The target is LIV-I protein F, the ATPase component of a bacterial high-affinity branched-chain amino acid ABC transporter: MLKLDNINLYYGVIHALKNISLEVEQGEIVTLIGANGAGKTSTLRAISGLEPIKSGNITFKGSPLNKVPSNKIVSLGLSHVPEGRRVFPELTVMENLELGAYLRKDKAGIKQDLEIVFSKFPRLKEREKQAAGTLSGGEQQMLAIGRALMNRPEMLLLDEPSMGLAPLVVKDIFDTIVEINKSGTTVLLVEQNANMALAIAHRAYVLETGKMVTSGNAQDLLNDAAIKNAYLGE

The starting binder is a nanobody, numbered sequentially rather than by an antibody scheme: QVQLVESGGGLVQAGGSLRLSCVVSGSTIDDSIMGWYRQAPGKQRELVAAILGNGKTYYVDSVKGRFTISKDNAKKTVYLQMNSLKPEDTADYFCNLQLNPYLEDEVWGQGTQVTVSS

Modelled complex:
């Protein structure tokens, strides 16, 4: 479904991504873990057309993404929920969700998907008329994910969705990611909470200073003491 | 390169009206989310109104019934008709184009000042 083939990315003279290769198969949850500054967010931004790559290839469903601008990525079925993505705080929960369907004209389908999102996020249903800015950080994160679902993505990119959230909220977010994936959505998950991310993922890639240092079955990596000591204590 | 240029601001007495315009160059606006934001001195920039590609509009409560957002796709122009203006509407008004509403990939204009005197 998604394939990065030896991509290189620079910020000026800084070589931020160094020959990064990864694949995500349809129906997988794949996680990308590593310390801050390892290249996790840069990898997502390269996929989403926010940062041009210097060399290499990015393909989605067999089609190249290298020169696809970020405003066209959504129409290809790829939605990106960035770190710290703020909602439209002056608009209600319902209005924020409706904005996620901005490319769609099928009123009945949009209504149907709103009901699906509310079934996944009951706390948002309870607050549907509430201004998004008055939600807790966890509720705003749920809203950002729900809004991304309103365009029926084939693949969802998630950038540290659990950051700064209370443990029970983190569990809810991760449980919902699993449910979204079981419903047929392919997921690439960037997380600093590597234990939780590895617990739900099928496969994982480990980044260090812009390099891919290892990869494999997520459960195997979760149980690998060397990996836990080197990468999971961050 | 996408650019947004606002115009139509000025000084107006309370109860008056102004029409703001935002001309977009370097992109179409047919399938985009366009918005008007405002920032009063010492306050954070806040959404005022938004319009989707299909014409659906959204307003914050403080301007509902008084402000109307609209667009002309052929002229690549977004408008904000502001009626029944109040002193609390005094702010710099900014046009916004969301290139990807799930990301922080957006373009801002430089703003136009609206001052409403009592």
């Amino acid at each position: 479904m998604l394939k990065l083939d030896n991509i290189n990315l620079y910020y000026g003279v800084i070589h931020a991504l160094k020959n990064i290769s990864l694949e995500v198969e349809q129906g997988e949850i794949v996680t990308l873990i590593g310390a801050n500054g390892a290249g996790k967010t840069s990898t997502l931004r390269a996929i989403s057309g926010l940062e041009p790559i210097k060399s290499g290839n990015i393909t989605f469903k067999g089609s190249p993404l290298n020169k696809v601008p970020s405003n066209k990525i959504v129409s290809l079925g790829l939605s990106h929920v960035p770190e710290g993505r703020r909602v439209f705080p002056e608009l209600t929960v319902m209005e924020n969700l409706e904005l996620g369907a901005y490319l769609r004209k099928d009123k009945a389908g949009i209504k149907q998907d709103l009901e699906i999102v509310f079934s996944k996020f009951p706390r948002l249903k309870e607050r549907e008329k509430q201004a998004a800015g008055t939600l807790s950080g966890g509720e705003q994160q749920m809203l950002a994910i729900g809004r991304a679902l309103m365009n029926r993505p084939e693949m969802l990119l998630l950038d540290e969705p659990s950051m700064g959230l209370a443990p029970l909220v983190v569990k809810d977010i991760f449980d919902t990611i699993v449910e979204i994936n079981k419903s047929g959505t392919t997921v690439l998950l960037v997380e600093q909470n590597a234990n939780m991310a590895l617990a739900i993922a099928h496969r994982a890639y480990v980044l260090e200073t812009g390099k891919m240092v290892t990869s494999g079955n997520a459960q195997d990596l979760l149980n690998d003491a060397a990996i836990k000591n080197a990468y999971l204590g961050e | 390169q996408v650019q947004l240029v606002e115009s139509g601001g000025g000084l107006v007495q309370a109860g008056g009206s102004l029409r703001l315009s935002c001309v977009v160059s370097g992109s179409t606006i047919d399938d985009s989310i366009m918005g008007w934001y405002r920032q009063a001195p010492g306050k954070q920039r806040e959404l005022v109104a938004a319009i989707l590609g299909n014409g659906k509009t959204y307003y914050v409560d403080s301007v509902k019934g008084r402000f109307t957002i609209s667009k002309d796709n052929a002229k690549k122009t977004v408008y904000l008709q502001m009626n029944s203006l109040k002193p609390e509407d005094t702010a710099d008004y900014f046009c916004n184009l969301q290139l990807n509403p799930y990301l922080e990939d957006e373009v801002w204009g430089q703003g136009t000042q609206v001052t409403v005197s009592s």

The site spans helices and loops. The binder's CDR2 and nearby framework meet the target between E90 and Y102, while CDR3 reaches toward target L50, S70, H80 and R147. Nothing here is measured; structures and outcomes alike are computed. Each mutant is built on and compared with the incumbent, the best design so far, and replacements are always in the binder.

Q: Is the mutant with L99R and E104G predicted to bind more tightly or more loosely than the starting design?

A: More tightly, and it becomes the incumbent. In CDR3, arginine rests against target N71 as leucine did, while glycine grazes target R86, replacing a glutamate with no steady partner. Binder D31 gains a hydrogen bond to target N71. Both replacements make the loop more positive, but neither can be credited alone.

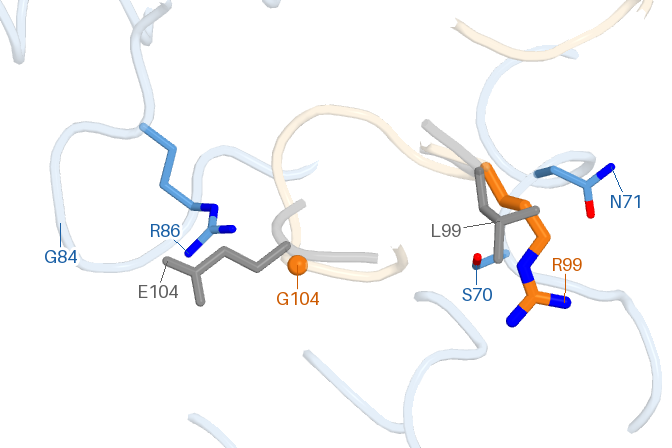
L99R and E104G, with old side chains in gray, new ones in orange, and target S70, N71, G84 and R86 in blue. Each close-up shows one of several predicted models, with close polar atoms joined by dashes; a bond that most other predictions lack is treated as absent in the text.

Q: Any predicted binding penalty from S32D?

A: None, and no bonus either, so the incumbent stays. The CDR1 serine only brushes target Y102, whereas aspartate hydrogen-bonds to target N71. Binder D31 loses its own bond to that asparagine, so the neighbors may simply be trading a partner.

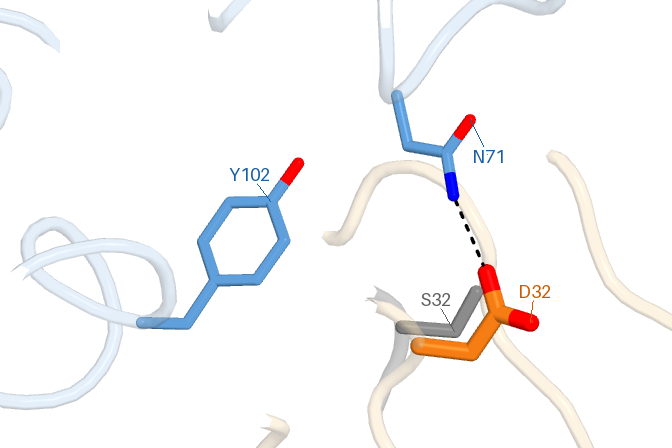
S32D beside target N71 and Y102.

Q: Is modelled binding enhanced by G53I?

A: No, diminished. This CDR2 glycine makes a backbone-to-backbone hydrogen bond with target Y102. Isoleucine gives that up and leans on target L103 and K105, while binder N54 loses its bond to the backbone of target A101. A branched side chain probably holds the two loops apart.

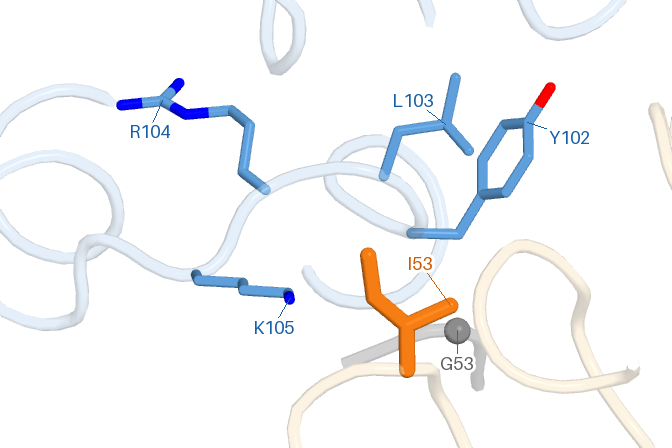
G53I with target Y102, L103, R104 and K105.

Q: Does G53W reduce the binder's predicted affinity?

A: Yes, it seems to fall sharply. The mutant cannot be placed reliably on the target, so there are no new contacts to read. Plausibly, an indole ring cannot fit where glycine lets the backbones meet.

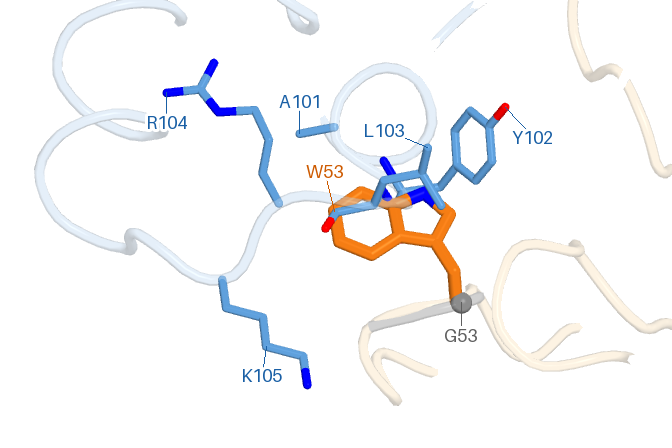
G53W laid onto the incumbent's pose, with target A101 through K105.

Q: Would you expect P101L to bind more tightly or more loosely than the incumbent?

A: More tightly, by prediction, and it is carried forward. The CDR3 proline touches only target Y102. Leucine keeps that contact and also reaches target F88, L99 and R147, suggesting that it fills a largely hydrophobic patch that proline is too compact to cover.

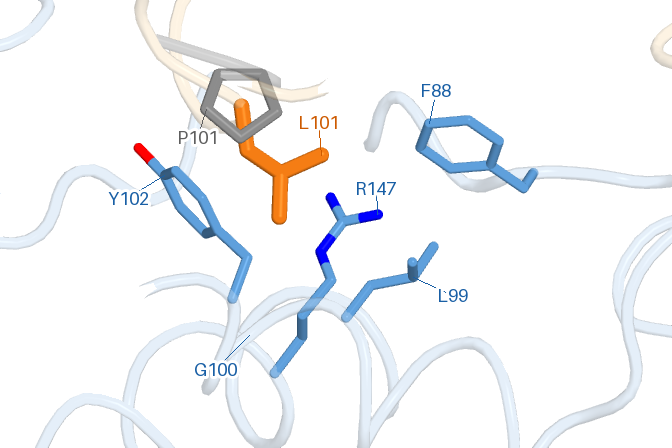
P101L among target F88, L99, G100, Y102 and R147.

Q: Any computed binding penalty from R99L with N100D?

A: Yes, a penalty. Leucine scarcely reaches target N71, where arginine sat closely. Aspartate loses the hydrogen bond from binder N100 to the backbone of target S70, perhaps because a carboxylate cannot donate a hydrogen as an amide can. Their shares of the cost are not separable.

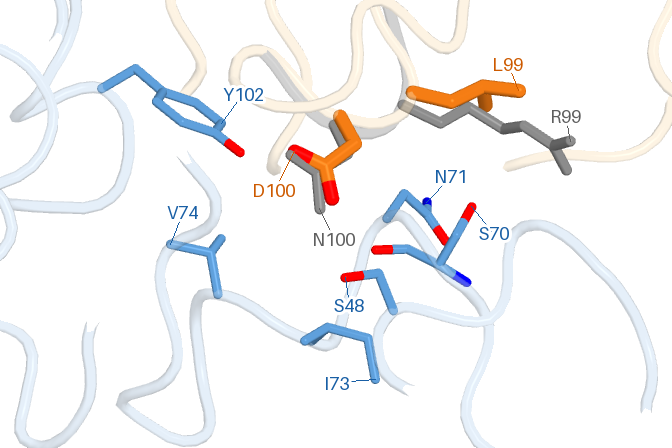
R99L and N100D near target S70, N71 and V74.

Q: Is predicted binding enhanced when N100D comes with G104S?

A: No, greatly diminished. Serine forms a hydrogen bond with target R86, which glycine only skimmed, but aspartate again loses the bond to target S70 and now lies against target V74. Suspicion falls on N100D as the shared replacement, although it is never tested alone.

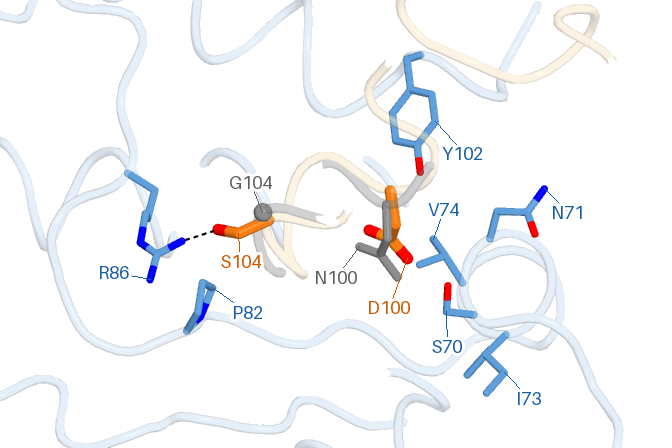
N100D and G104S with target S70, V74, P82 and R86.

Q: Do L52F and G53P together reduce the expected affinity?

A: Yes, it seems to drop steeply. Phenylalanine covers target L99 and Y102 just as leucine did. Proline touches target Y102 and L103, but the glycine's backbone hydrogen bond is gone. With its constrained backbone and missing amide hydrogen, proline is the likelier cause, though the pairing leaves that open.

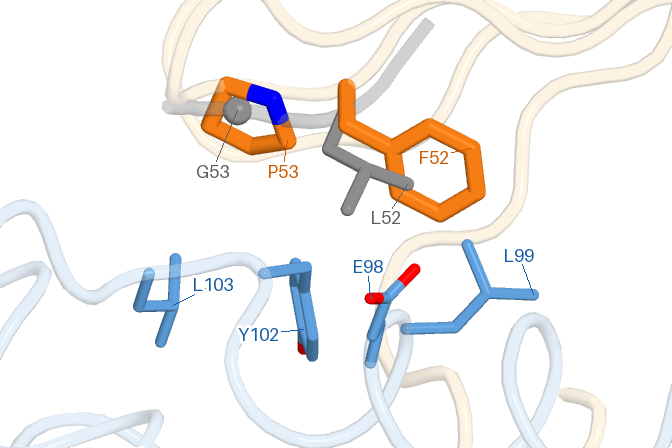
L52F and G53P against target E98, L99, Y102 and L103.

Q: Does the D31N mutant bind more tightly or more loosely in the prediction?

A: More loosely. The CDR1 aspartate hydrogen-bonds to target N71 and forms a salt bridge with target K72. Asparagine does neither and settles against target L103, and binder G53 loses its backbone bond as well. Since the two side chains are nearly the same size, the negative charge appears to matter.

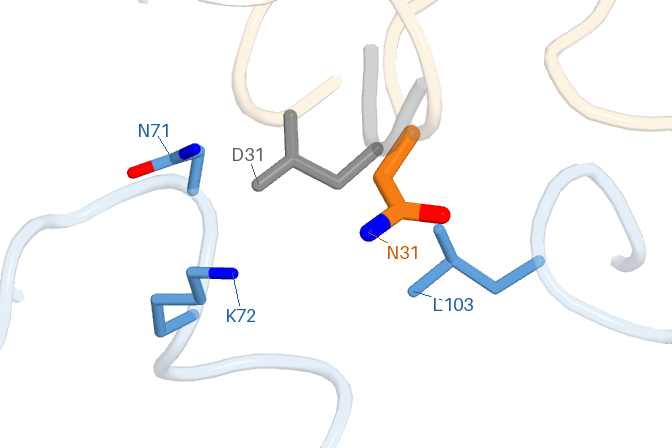
D31N with target N71, K72 and L103.

Q: Any modelled binding penalty from G53F?

A: Yes, a large one. As with tryptophan, no trustworthy arrangement of the complex emerges, so contacts cannot explain the result. It does fit the inference that the close approach to target Y102 leaves no room for bulk.

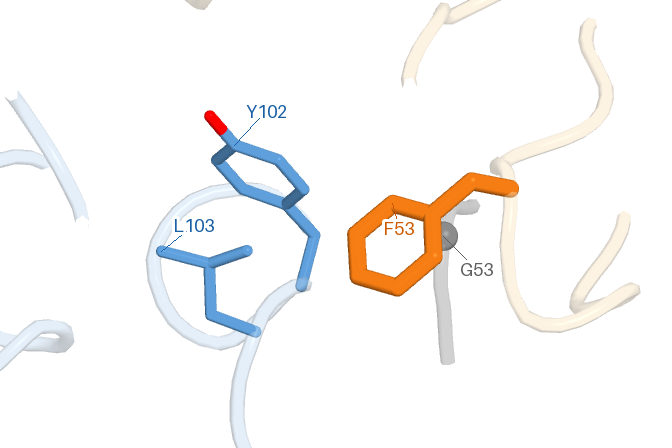
G53F beside target Y102 and L103.

Q: Is computed binding enhanced by S32N with N54H?

A: No, diminished. Binder position 32 stays at the margin of the interface. In CDR2, however, N54 hydrogen-bonds to the backbone of target A101, Y102 and R104, and histidine exchanges that network for a contact with target K105. A small amide probably suits this exposed backbone better than a ring does, though S32N may contribute.

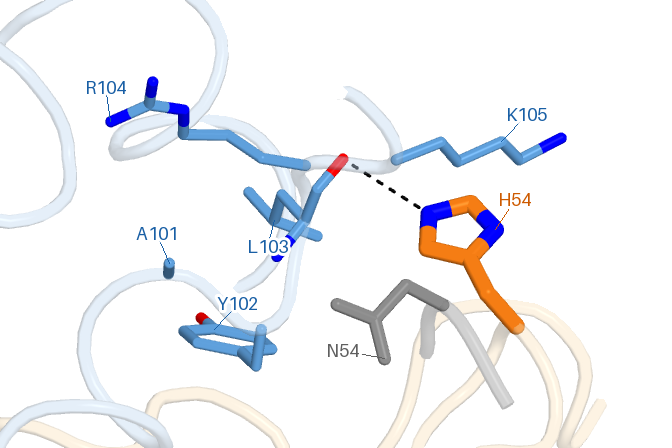
N54H along target A101 through K105.

Q: Do Y102F and L103I reduce the predicted affinity?

A: No, it seems to increase, and this mutant becomes the incumbent. Phenylalanine gives up the tyrosine's hydrogen bond to the backbone of target G100, but retains target V74, H80, Y102, R147 and A148 and now nestles against target G100 and N151. Isoleucine meets target S48, L50 and H80, as leucine did. The ring may sit better without its hydroxyl, but either replacement could supply the gain.

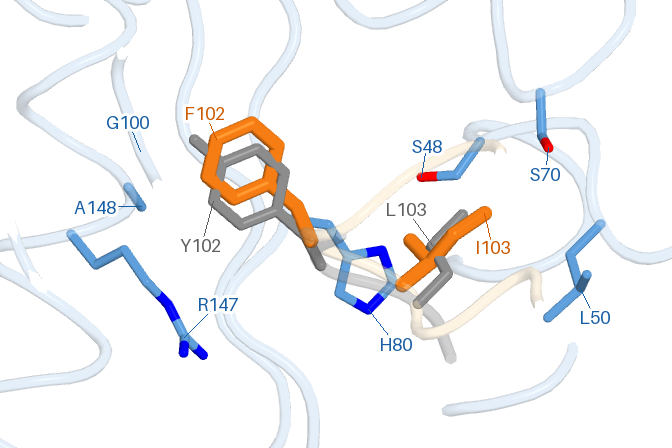
Y102F and L103I among target S48, L50, H80, G100, R147 and A148.

Q: Is the mutant with D31N and F102E expected to bind more tightly or more loosely?

A: More loosely, unfortunately. Of the whole pocket around the phenylalanine, glutamate keeps only target A148, and asparagine again lets go of target N71 and K72. A charge is probably a poor substitute for an enclosed ring, but D31N is costly alone, so the glutamate's share is uncertain.

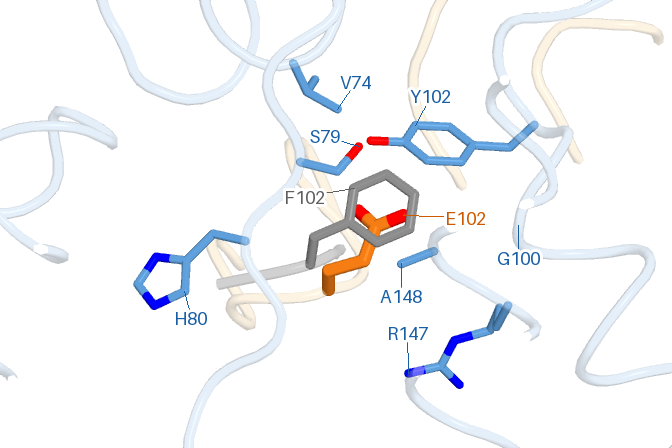
F102E with target V74, H80, G100, R147 and A148.

Q: Any predicted binding penalty from S32I with L52V?

A: Yes, a penalty. Isoleucine gains a contact with target N71 where serine did little. The shorter valine still touches target Y102 but no longer reaches target L99. Lost hydrophobic coverage is a reasonable explanation, though the hydrogen bonds of binder D31 and G53 also disappear.

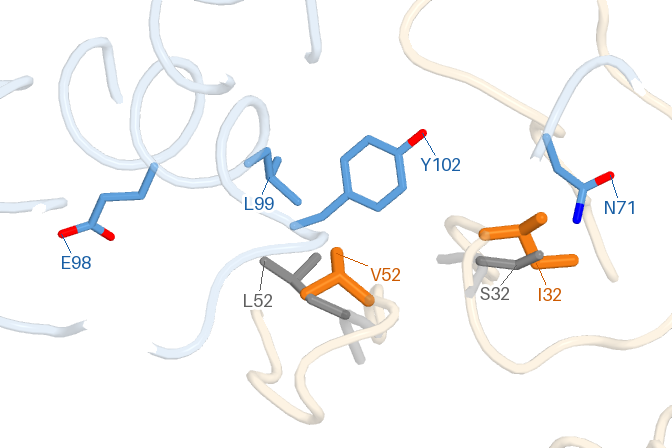
S32I and L52V with target N71, E98, L99 and Y102.

Q: Is modelled binding enhanced by Y58H with I103V?

A: No, essentially unaltered, and the incumbent stays. In CDR2, histidine remains against target L91 and E95, loses target L99, and touches target E98 without the tyrosine's hydrogen bond. In CDR3, valine keeps the isoleucine's partners, target S48, L50 and H80. Both positions seem to tolerate a smaller residue, unless opposing effects cancel.

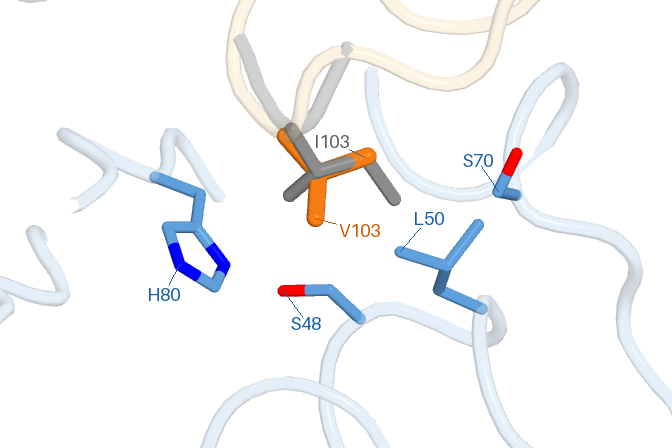
I103V beside target S48, L50, S70 and H80.

Q: Do I33W and F102L reduce the computed affinity?

A: Yes, it seems to decrease greatly. In CDR1, isoleucine rests on target Y102, whereas tryptophan turns to target F88 and L99, possibly crowding the patch used by binder L101. Leucine retains only target V74 and R147 from the phenylalanine's pocket. Too much bulk at one position, too little at the other, or both may be responsible.

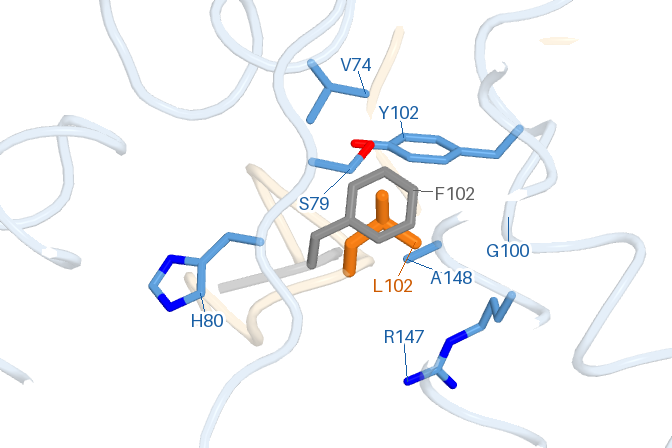
F102L with target V74, H80, Y102, R147 and A148.

Q: With G104N and D105G, is binding predicted to be tighter or looser?

A: Looser. Asparagine lies against target R86 and hydrogen-bonds to it, where glycine hardly touched. But removing the aspartate side chain costs a hydrogen bond to target S70 and most of the contact with target L50. The new bond apparently does not repay the loss.

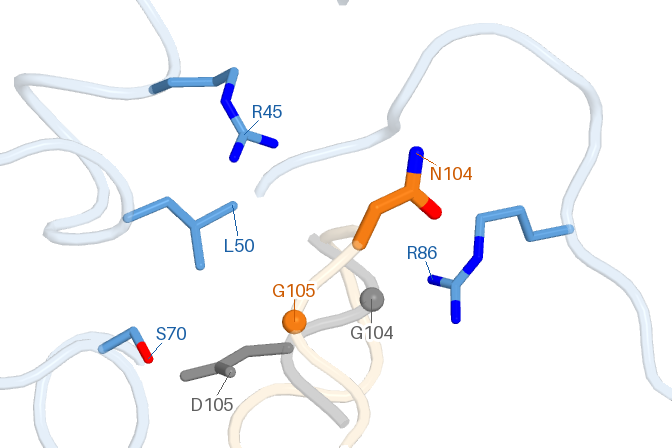
G104N and D105G with target R45, L50, S70 and R86.

The best design overall carries L99R, P101L, Y102F, L103I and E104G. It is predicted to bind far better than the starting nanobody, with a confidently modelled interface.

Its sequence is: QVQLVESGGGLVQAGGSLRLSCVVSGSTIDDSIMGWYRQAPGKQRELVAAILGNGKTYYVDSVKGRFTISKDNAKKTVYLQMNSLKPEDTADYFCNLQRNLFIGDEVWGQGTQVTVSS

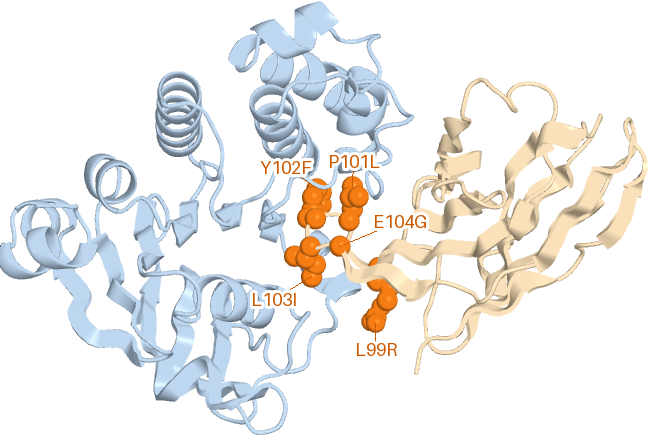
The whole final complex, with the target in pale blue, the binder in pale orange, and side chains that differ from the start as orange spheres.

So what does this target want from a binder? The predictions favor a hydrophobic stretch in CDR3: leucine at 101 against target F88, L99 and Y102, phenylalanine at 102 among target V74, H80, R147 and A148, and a branched aliphatic residue at 103 beside target L50. Polar residues flank it, with binder R99 bonding to target N71, binder N100 and D105 bonding to target S70, and glycine at 104.

In CDR1 they favor a negative charge at 31, facing target N71 and K72, and isoleucine at 33. In CDR2 they favor G53 and N54 for pairing with the target backbone around Y102, and leucine at 52 to reach target L99. Binder K56 pairs with target E98, and framework L47 and V60 meet target E90, but these are never varied.

The clearest things to avoid are bulk at binder position 53 and loss of the charge at 31. Paired replacements also argue, less firmly, against proline at 53, acids at 100 or 102, and giving up the ring at 102. Many mutants with weaker predicted binding lose the bonds of binder D31 and G53 even when changed elsewhere, so a new local contact is best judged by what happens across the whole interface.